Engineer: This site mixes acidic and basic side chains with exposed hydrophobic ones, so a binder has to satisfy both kinds of charge while covering the greasy surface between them. The target is an archaeal DUF5050 domain-containing protein, possibly just one domain, and the binder is an antibody Fv.

Target: MGEKLEELDIEKESGWLYYAKNVDGTLSVFRSKMNRGGGKMDNPEREEIKSTDLKPDYSKYIYYVDGDGDIARAERKNA

Starting design: VH: QITLKESGPTLVKPTQTLTLTCTVSGFSLTKEYVHWIRQPPGKALEWLGVIDTKGIPTYNAAFMSRLTITKDNSKNQVVLTMNNMDPVDTATYYCARVNRGLIAFGYWGQGTLVTVSS VL: DIQMTQSPSSLSASVGDRVTITCKASQDIFNDLAWYQQKPGKAPKLLIYDTSLRVTGVPDRFSGSGYGTDFTFTISSLQPEDIATYFCQQTLQLPATFGQGTKLEIK

This is the structural model for those sequences.
């Protein structure tokens, strides 16, 4: 069960994977085009969609982009 | 072309204050963060701190009592100050920038060796 | 802080050999792992990010794999120009933390 941290209202585009990553100490939302196979993969750079001032605590949580296009977190299972 | 270059003294005495300047080119300090990272001879890299686009630093807790990072956006300079130097602080000091598309340190200065010795 | 433990500390191999270096994180870092090459007197050079993705221009003989806490860096066929120290970095969080490095030498 997740907890919404910030409403970003990102409209997800089909064929793209959306996720949160820590860059320089704060979370940003990125997307990467899904690799559909076939030949040598062009390892596309990720696209930064939005930055935030949220500072993650990975000892307690995982972070993701939920179905509403917002950044959310869930507790990691027992540490 | 993105470049970073460290400058400053190469020899300091114990207890003295080290001041190093990172001069950047090819990007704006109003849009990118700059990190300071050091490497003692033959040892692992140690992250010292970072300064954000607003001029607010974050420091490694192990160094924060002795460490100040500031910048001047118009001069393209980021300044590291480290007080009370000790021979164990002998290291090559780097400034570096994350390549945000890779989320890794894609850009490094050449480094400057600082020797702390009597 | 996340500790990165790398092995071996040094390695001797012949041209053409397959070289493998491992890196272990003290906690789950997912795929947030980079590998660098550093030649004497030079700054580190980023080779691999996100565990397995090569930076543009990095030869195919360099590869990475792993997930979670255990990671492997491989040179499939060692070349003379690959003499360097190699080290990992977790890219999950600050403070950035690095493996102590593996010094690679040619026999």
């Amino acid at each position: 069960m997740g907890e919404k941290l910030e409403e970003l209202d990102i409209e997800k585009e089909s064929g793209w994977l959306y996720y949160a990553k820590n860059v320089d100490g704060t979370l940003s939302v990125f997307r990467s085009k899904m690799n559909r196979g076939g030949g040598k993969m062009d390892n596309p750079e990720r696209e930064e969609i939005k930055s935030t001032d949220l500072k993650p605590d990975y000892s307690k949580y995982i972070y993701y982009v939920d179905g509403d296009g917002d950044i959310a977190r869930a507790e990691r299972k027992n540490a | 072309q993105i470049t970073l270059k460290e400058s400053g003294p190469t020899l300091v005495k114990p207890t003295q204050t080290l001041t190093l300047t990172c001069t950047v080119s090819g990007f704006s300090l109003t849009k990118e963060y700059v990190h300071w990272i050091r490497q003692p001879p033959g040892k692992a890299l140690e992250w010292l701190g970072v300064i954000d686009t607003k001029g607010i630093p974050t420091y490694n807790a192990a160094f924060m009592s002795r460490l100040t990072i500031t910048k001047d956006n118009s001069k393209n300079q980021v300044v590291l100050t480290m007080n009370n130097m000790d021979p164990v602080d002998t290291a090559t000091y780097y400034c570096a920038r994350v390549n945000r598309g890779l989320i890794a340190f894609g850009y490094w200065g050449q480094g400057t060796l600082v020797t702390v010795s009597s | 802080d996340i500790q990165m433990t790398q092995s071996p500390s040094s390695l001797s191999a012949s041209v053409g050999d397959r070289v493998t270096i491992t890196c272990k994180a003290s906690q789950d870092i997912f795929n947030d792992l980079a590998w660098y090459q550093q030649k004497p007197g030079k700054a580190p050079k980023l080779l691999i990010y996100d565990t397995s993705l090569r930076v543009t221009g990095v030869p195919d003989r360099f590869s990475g794999s792993g997930y979670g806490t255990d990671f492997t860096f491989t040179i499939s066929s060692l070349q003379p120009e690959d003499i360097a120290t190699y080290f990992c970095q977790q890219t999950l969080q600050l403070p950035a933390t690095f493996g102590q490095g593996t010094k690679l030498e040619i026999k």

Analyst: Every gain, loss or lack of change described here, like every structure, is a computational estimate rather than a measurement. HC and LC mark the antibody's heavy and light chains, and unprefixed residues belong to the target. Numbering runs sequentially along each chain, without an antibody scheme. Each mutant is built on the best design so far and compared with it.

Engineer: What does LC D28G do?

Analyst: It is predicted to bind far worse. In CDR-L1, LC D28 forms a salt bridge with target R76. Glycine removes the charge and loosens the backbone, and either could explain why no reliable binding pose emerges.

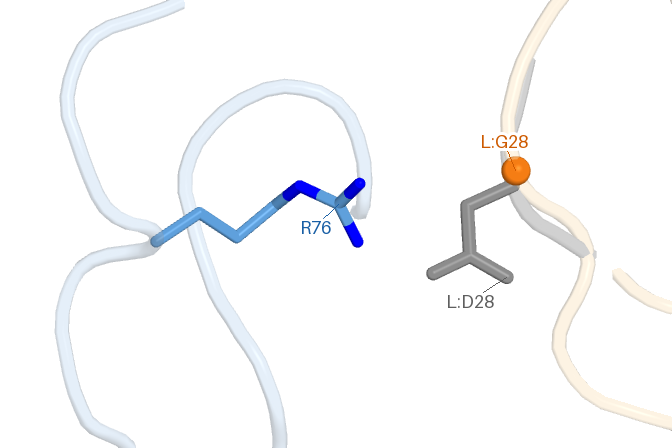
LC D28G is overlaid on the earlier pose near target R76, with the old side chain gray, the new residue orange and the target blue. Dashes in these pictures mark polar contacts in a single prediction; some don't hold up in repeat predictions, and the text doesn't count them.

Engineer: And HC I103V, in CDR-H3?

Analyst: It ranks about the same and is not kept. Isoleucine lies against target K21, V23, F30 and R46. The shorter valine retains V23 and F30, while LC D50 gains a salt bridge to K21, perhaps offsetting the lost packing.

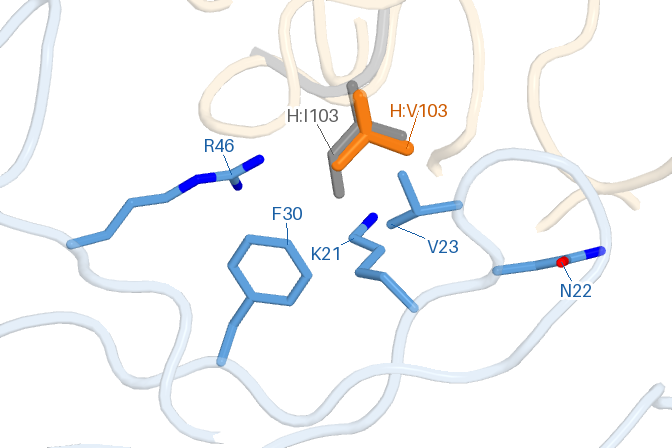
HC I103V is shown with target K21, N22, V23, F30 and R46.

Engineer: How about HC G101D with LC N31D/Q93V?

Analyst: That ranks far worse. Beforehand, LC N31 hydrogen-bonds to target K21, HC G101 grazes R46, and LC Q93 brushes N22 and Y58. The mutant cannot be placed with confidence. Adding acids near basic residues is apparently no guarantee, though no single mutation can be blamed.

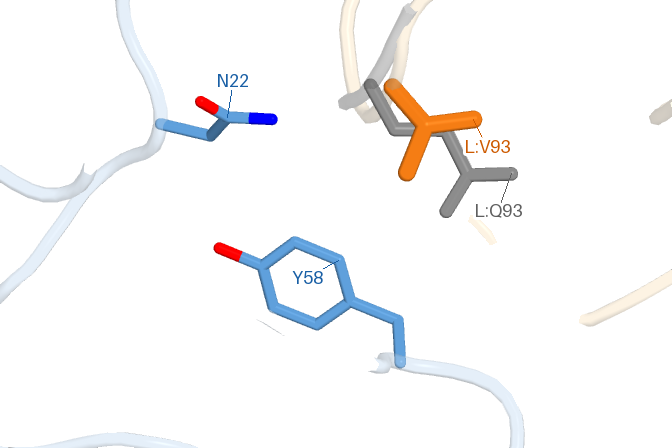
LC Q93V is overlaid on the earlier pose beside target N22 and Y58.

Engineer: What happens with HC R100M?

Analyst: The modelled interaction gets much weaker. This CDR-H3 arginine forms salt bridges with target D24 and E48, hydrogen-bonds to S28 and rests against V23. Methionine offers length without the charge or hydrogen-bond donors, which probably explains the lack of a dependable pose.

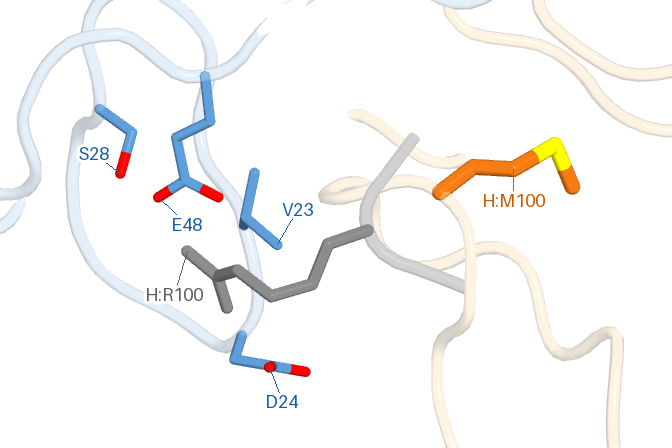
HC R100M is overlaid on the earlier pose among target V23, D24, S28 and E48.

Engineer: And LC Q27V, in CDR-L1?

Analyst: It is a far poorer predicted binder, with no settled pose. The glutamine only skims target Y58 and S59, so the contacts do not explain a loss this large.

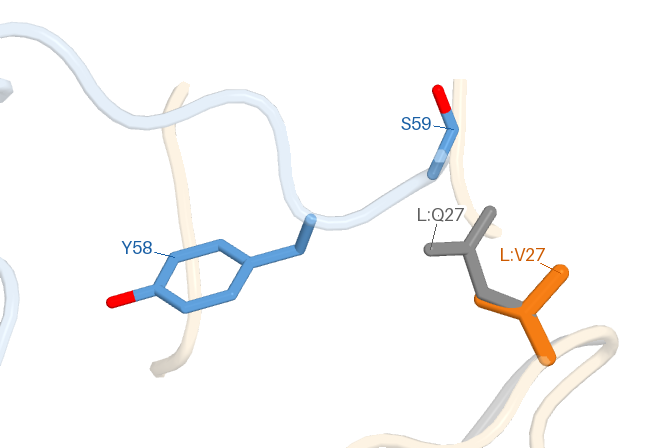
LC Q27V is overlaid on the earlier pose near target Y58 and S59.

Engineer: What about HC H35Y?

Analyst: It is predicted to destabilize the complex greatly. The CDR-H1 histidine sits against target D24 and hydrogen-bonds to it. Tyrosine can also donate a hydrogen bond but may be too long for this space, and the mutant's placement is uncertain.

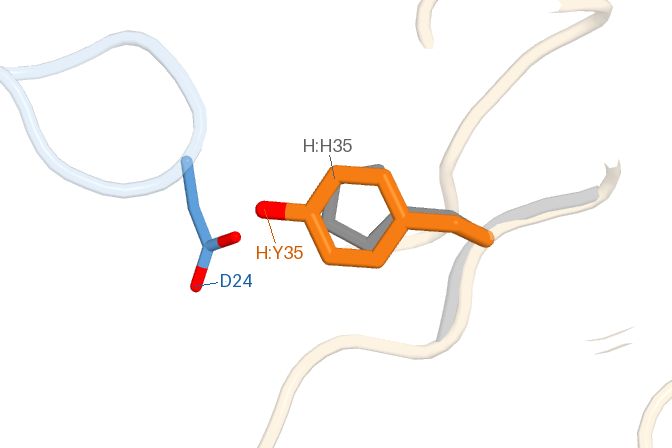
HC H35Y is overlaid on the earlier pose beside target D24.

Engineer: How does LC L94W fare?

Analyst: It ranks worse. The CDR-L3 leucine nestles against the target loop at D24 and G25. Tryptophan yields no trustworthy pose, possibly because its rigid rings crowd that loop.

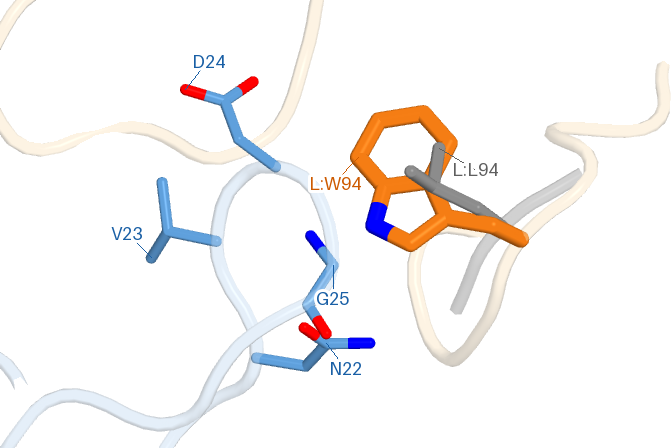
LC L94W is overlaid on the earlier pose by target N22, V23, D24 and G25.

Engineer: And HC G101L?

Analyst: It is predicted to bind better and becomes the best design so far. Where glycine only grazes target R46, the leucine mutant makes a backbone hydrogen bond with it. Leucine's side chain cannot hydrogen-bond, so it may help by restricting CDR-H3 to a suitable shape.

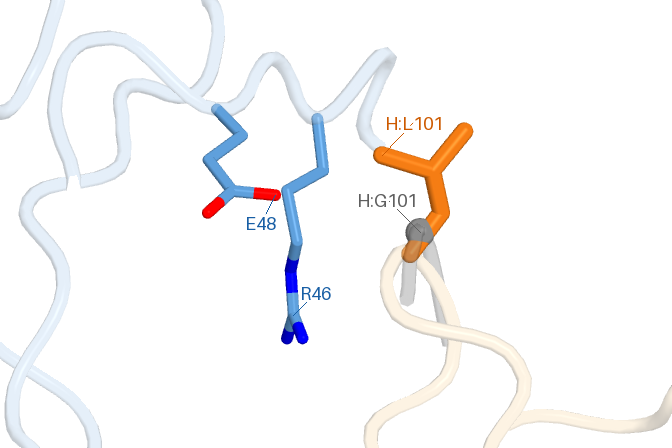
HC G101L is shown with target R46 and E48.

Engineer: What comes of HC L101F with LC N31Q/L94F?

Analyst: The combination ranks far worse. HC F101 keeps the backbone bond with target R46, and LC F94 still covers D24 and G25. However, LC Q31 loses the hydrogen bond to K21, and the pose shifts. The longer amide or either new ring could be responsible.

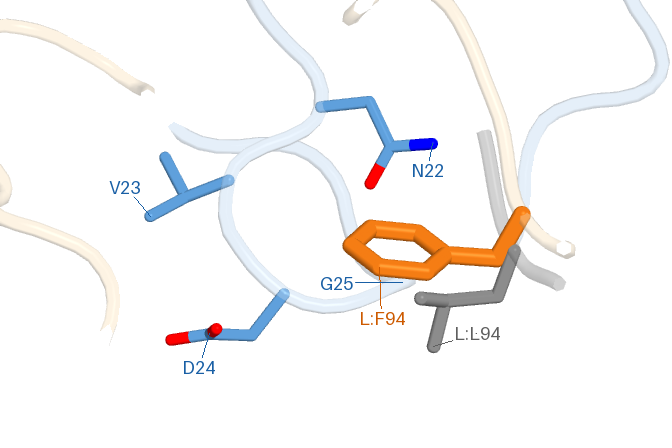
LC L94F is shown with target N22, V23, D24 and G25.

Engineer: What does HC I103W do?

Analyst: The modelled interaction gets weaker. Tryptophan keeps isoleucine's contacts with target K21, V23 and F30 and reaches Y19 and R46, while LC Y49 gains a hydrogen bond to the D42 backbone. But LC N31 loses its bond to K21, suggesting that the added bulk disturbs the polar contacts next door.

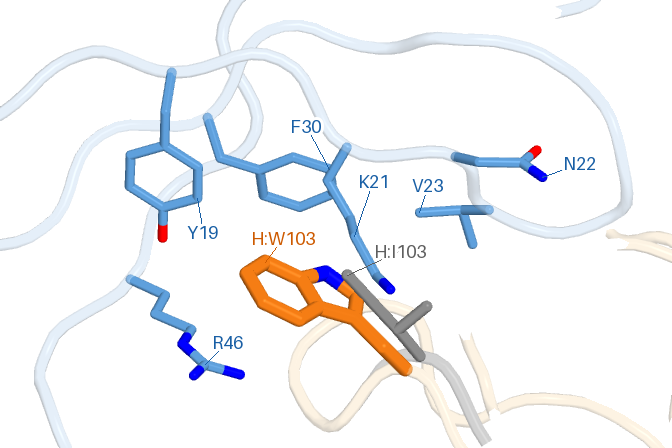
HC I103W is shown with target Y19, K21, V23, F30 and R46.

Engineer: And LC L92M, in CDR-L3?

Analyst: Predicted binding is essentially unchanged, and leucine stays. Both residues make a backbone hydrogen bond with target N22 and lean on Y58, as one might expect of similarly sized hydrophobic side chains.

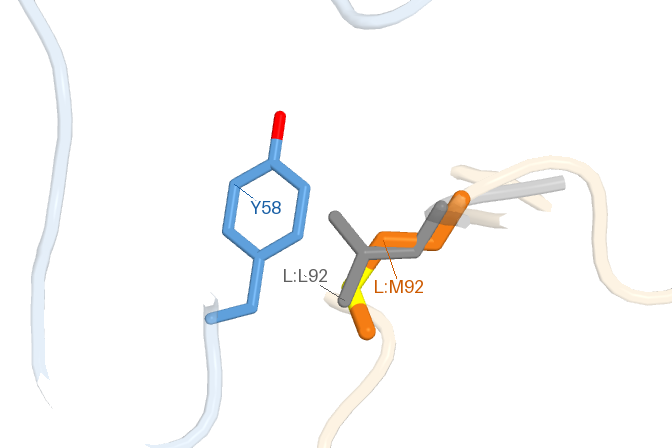
LC L92M is shown with target Y58.

Engineer: How about HC H35Y/I103M with LC D50E?

Analyst: It is predicted to bind far worse. The mutations involve HC H35's hydrogen bond to target D24, the packing of HC I103, and LC D50's salt bridge to R46, and no convincing pose remains. HC H35Y is damaging alone and may suffice, leaving the other two unjudged.

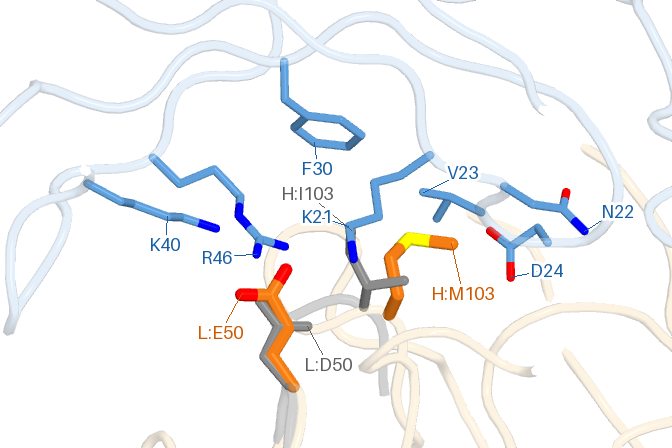
HC I103M and LC D50E are overlaid on the earlier pose near target K21, V23, F30 and R46.

Engineer: And HC L101Y with LC Q27E/L92I?

Analyst: This is a much poorer predicted binder, with an unresolved pose. HC L101 and LC L92 make backbone hydrogen bonds with target R46 and N22, respectively, which new side-chain shapes might disturb. LC Q27 has no steady contact, but the LC Q27V result keeps that position under suspicion too.

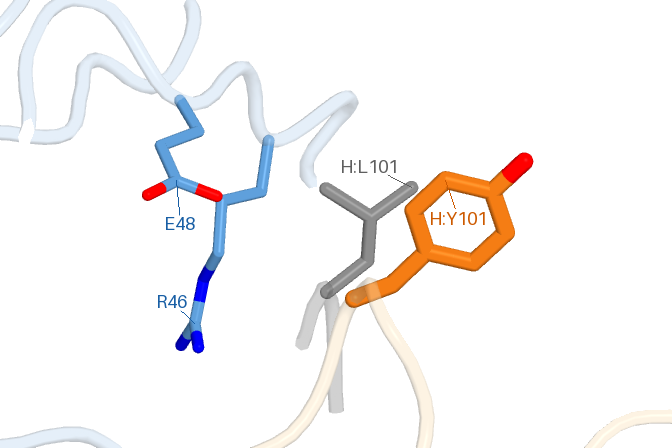
HC L101Y is overlaid on the earlier pose beside target R46 and E48.

Engineer: What happens with HC R100F/I103Y and LC D50Q?

Analyst: Together they are predicted to destabilize the complex severely. They remove the charges that pair with target D24, E48 and R46 and put a larger ring by V23 and F30. No reliable pose results. Losing the arginine is a plausible cause, though it is not isolated here.

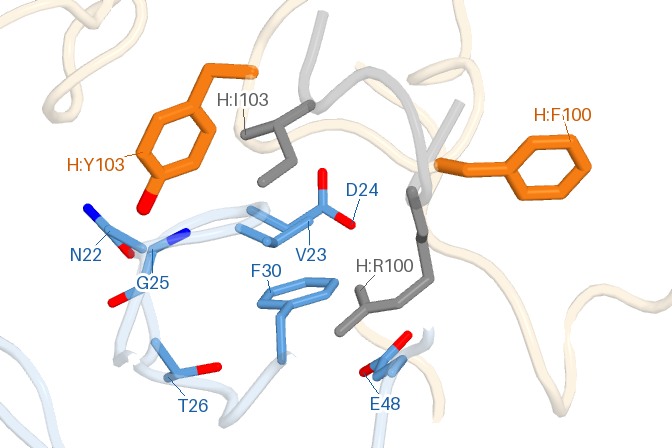
HC R100F/I103Y is overlaid on the earlier pose near target V23, D24, F30 and E48.

Engineer: How about HC I103V with LC D32N/T51A?

Analyst: The modelled interaction gets stronger, and all three are carried forward. Valine keeps the packing against target K21, V23 and F30. LC N32 replaces a salt bridge to K21 with a hydrogen bond, and LC position 51 has no steady contact either way. Elsewhere, HC L101 now meets E47 and LC Y49 hydrogen-bonds to N43. The interface may be settling differently, but the credit cannot be divided.

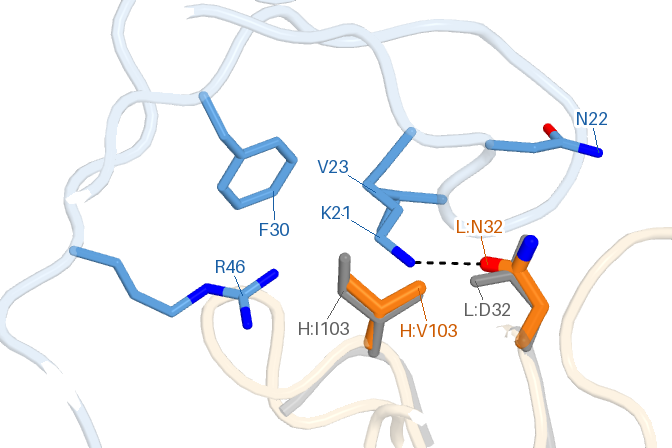
HC I103V and LC D32N are shown with target K21, N22, V23, F30 and R46.

Engineer: And HC R100V?

Analyst: It ranks far worse. Short, nonpolar valine cannot reproduce arginine's bonds to target D24, E48 and S28. As with methionine, the pose is uncertain, suggesting that hydrophobic contact with V23 is not enough.

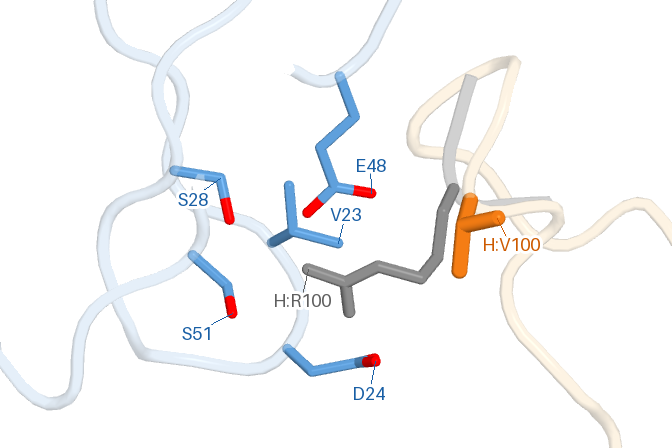
HC R100V is overlaid on the earlier pose among target V23, D24, S28, E48 and S51.

Engineer: What does HC L102K do?

Analyst: It ranks about level and is not kept. This CDR-H3 position trades a glancing contact with target N43 for one with R46, and HC V103 loses touch with F30 at no evident net cost.

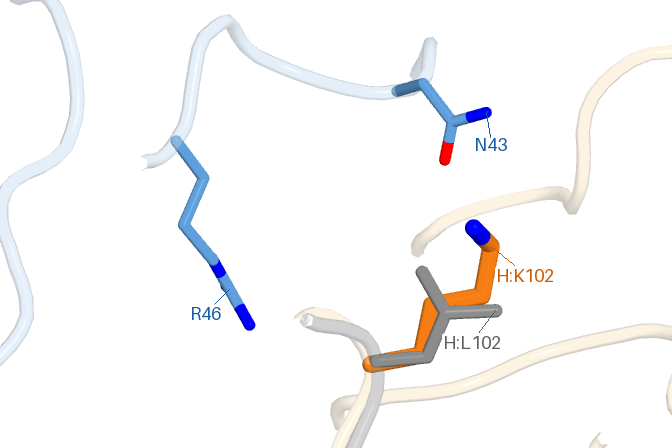
HC L102K is shown with target N43 and R46.

Engineer: And HC Y33A, in CDR-H1?

Analyst: It is predicted to stabilize the complex and is kept. Like tyrosine, alanine sits against target D24. HC H35 regains its packing there, HC K54 gains a salt bridge with D53, and LC D28 gains a backbone hydrogen bond with R76. Removing the ring may let the target seat more closely.

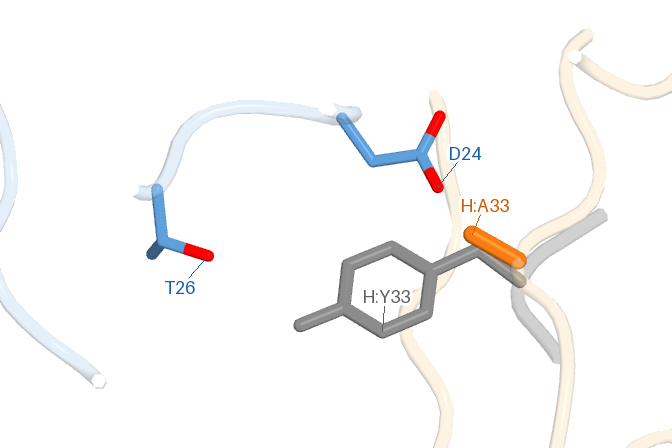
HC Y33A is shown with target D24 and T26.

Engineer: Which design ranks best overall?

Analyst: The one carrying HC Y33A/G101L/I103V and LC D32N/T51A. It is predicted to bind far better than the start, with a confidently modelled interface.

Final design: VH: QITLKESGPTLVKPTQTLTLTCTVSGFSLTKEAVHWIRQPPGKALEWLGVIDTKGIPTYNAAFMSRLTITKDNSKNQVVLTMNNMDPVDTATYYCARVNRLLVAFGYWGQGTLVTVSS VL: DIQMTQSPSSLSASVGDRVTITCKASQDIFNNLAWYQQKPGKAPKLLIYDASLRVTGVPDRFSGSGYGTDFTFTISSLQPEDIATYFCQQTLQLPATFGQGTKLEIK

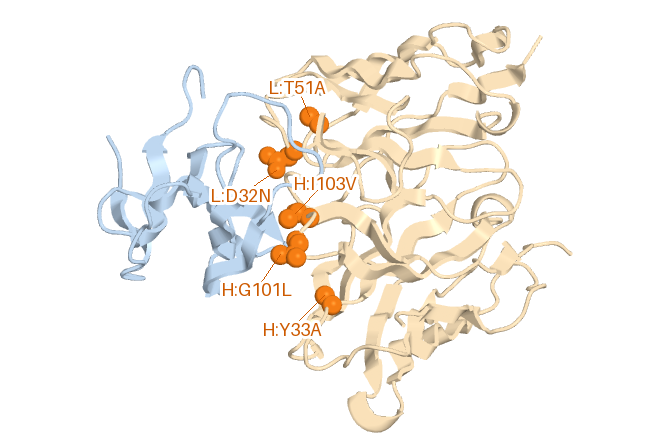
The whole final complex is shown with the target pale blue, the binder pale orange and side chains that differ from the start as orange spheres.

Engineer: So what does this target want from a binder?

Analyst: The predictions favor arginine at HC 100 to pair with target D24 and E48. Around D24, they prefer histidine at HC 35 and alanine at HC 33 to tyrosine at either position. They favor modest aliphatic side chains for packing: valine or isoleucine at HC 103 against V23 and F30, leucine at HC 101 beside R46, leucine at LC 94 by G25, and leucine or methionine at LC 92 against Y58.

The target's basic residues take polar partners in the best design, with LC N31 and LC N32 at K21, LC D50 at K21 and R46, and LC D28 at R76. The predictions argue against nonpolar replacements for HC R100, glycine at LC 28, and tryptophan at HC 103 or LC 94. They also favor keeping LC Q27, even though it has little contact with the target.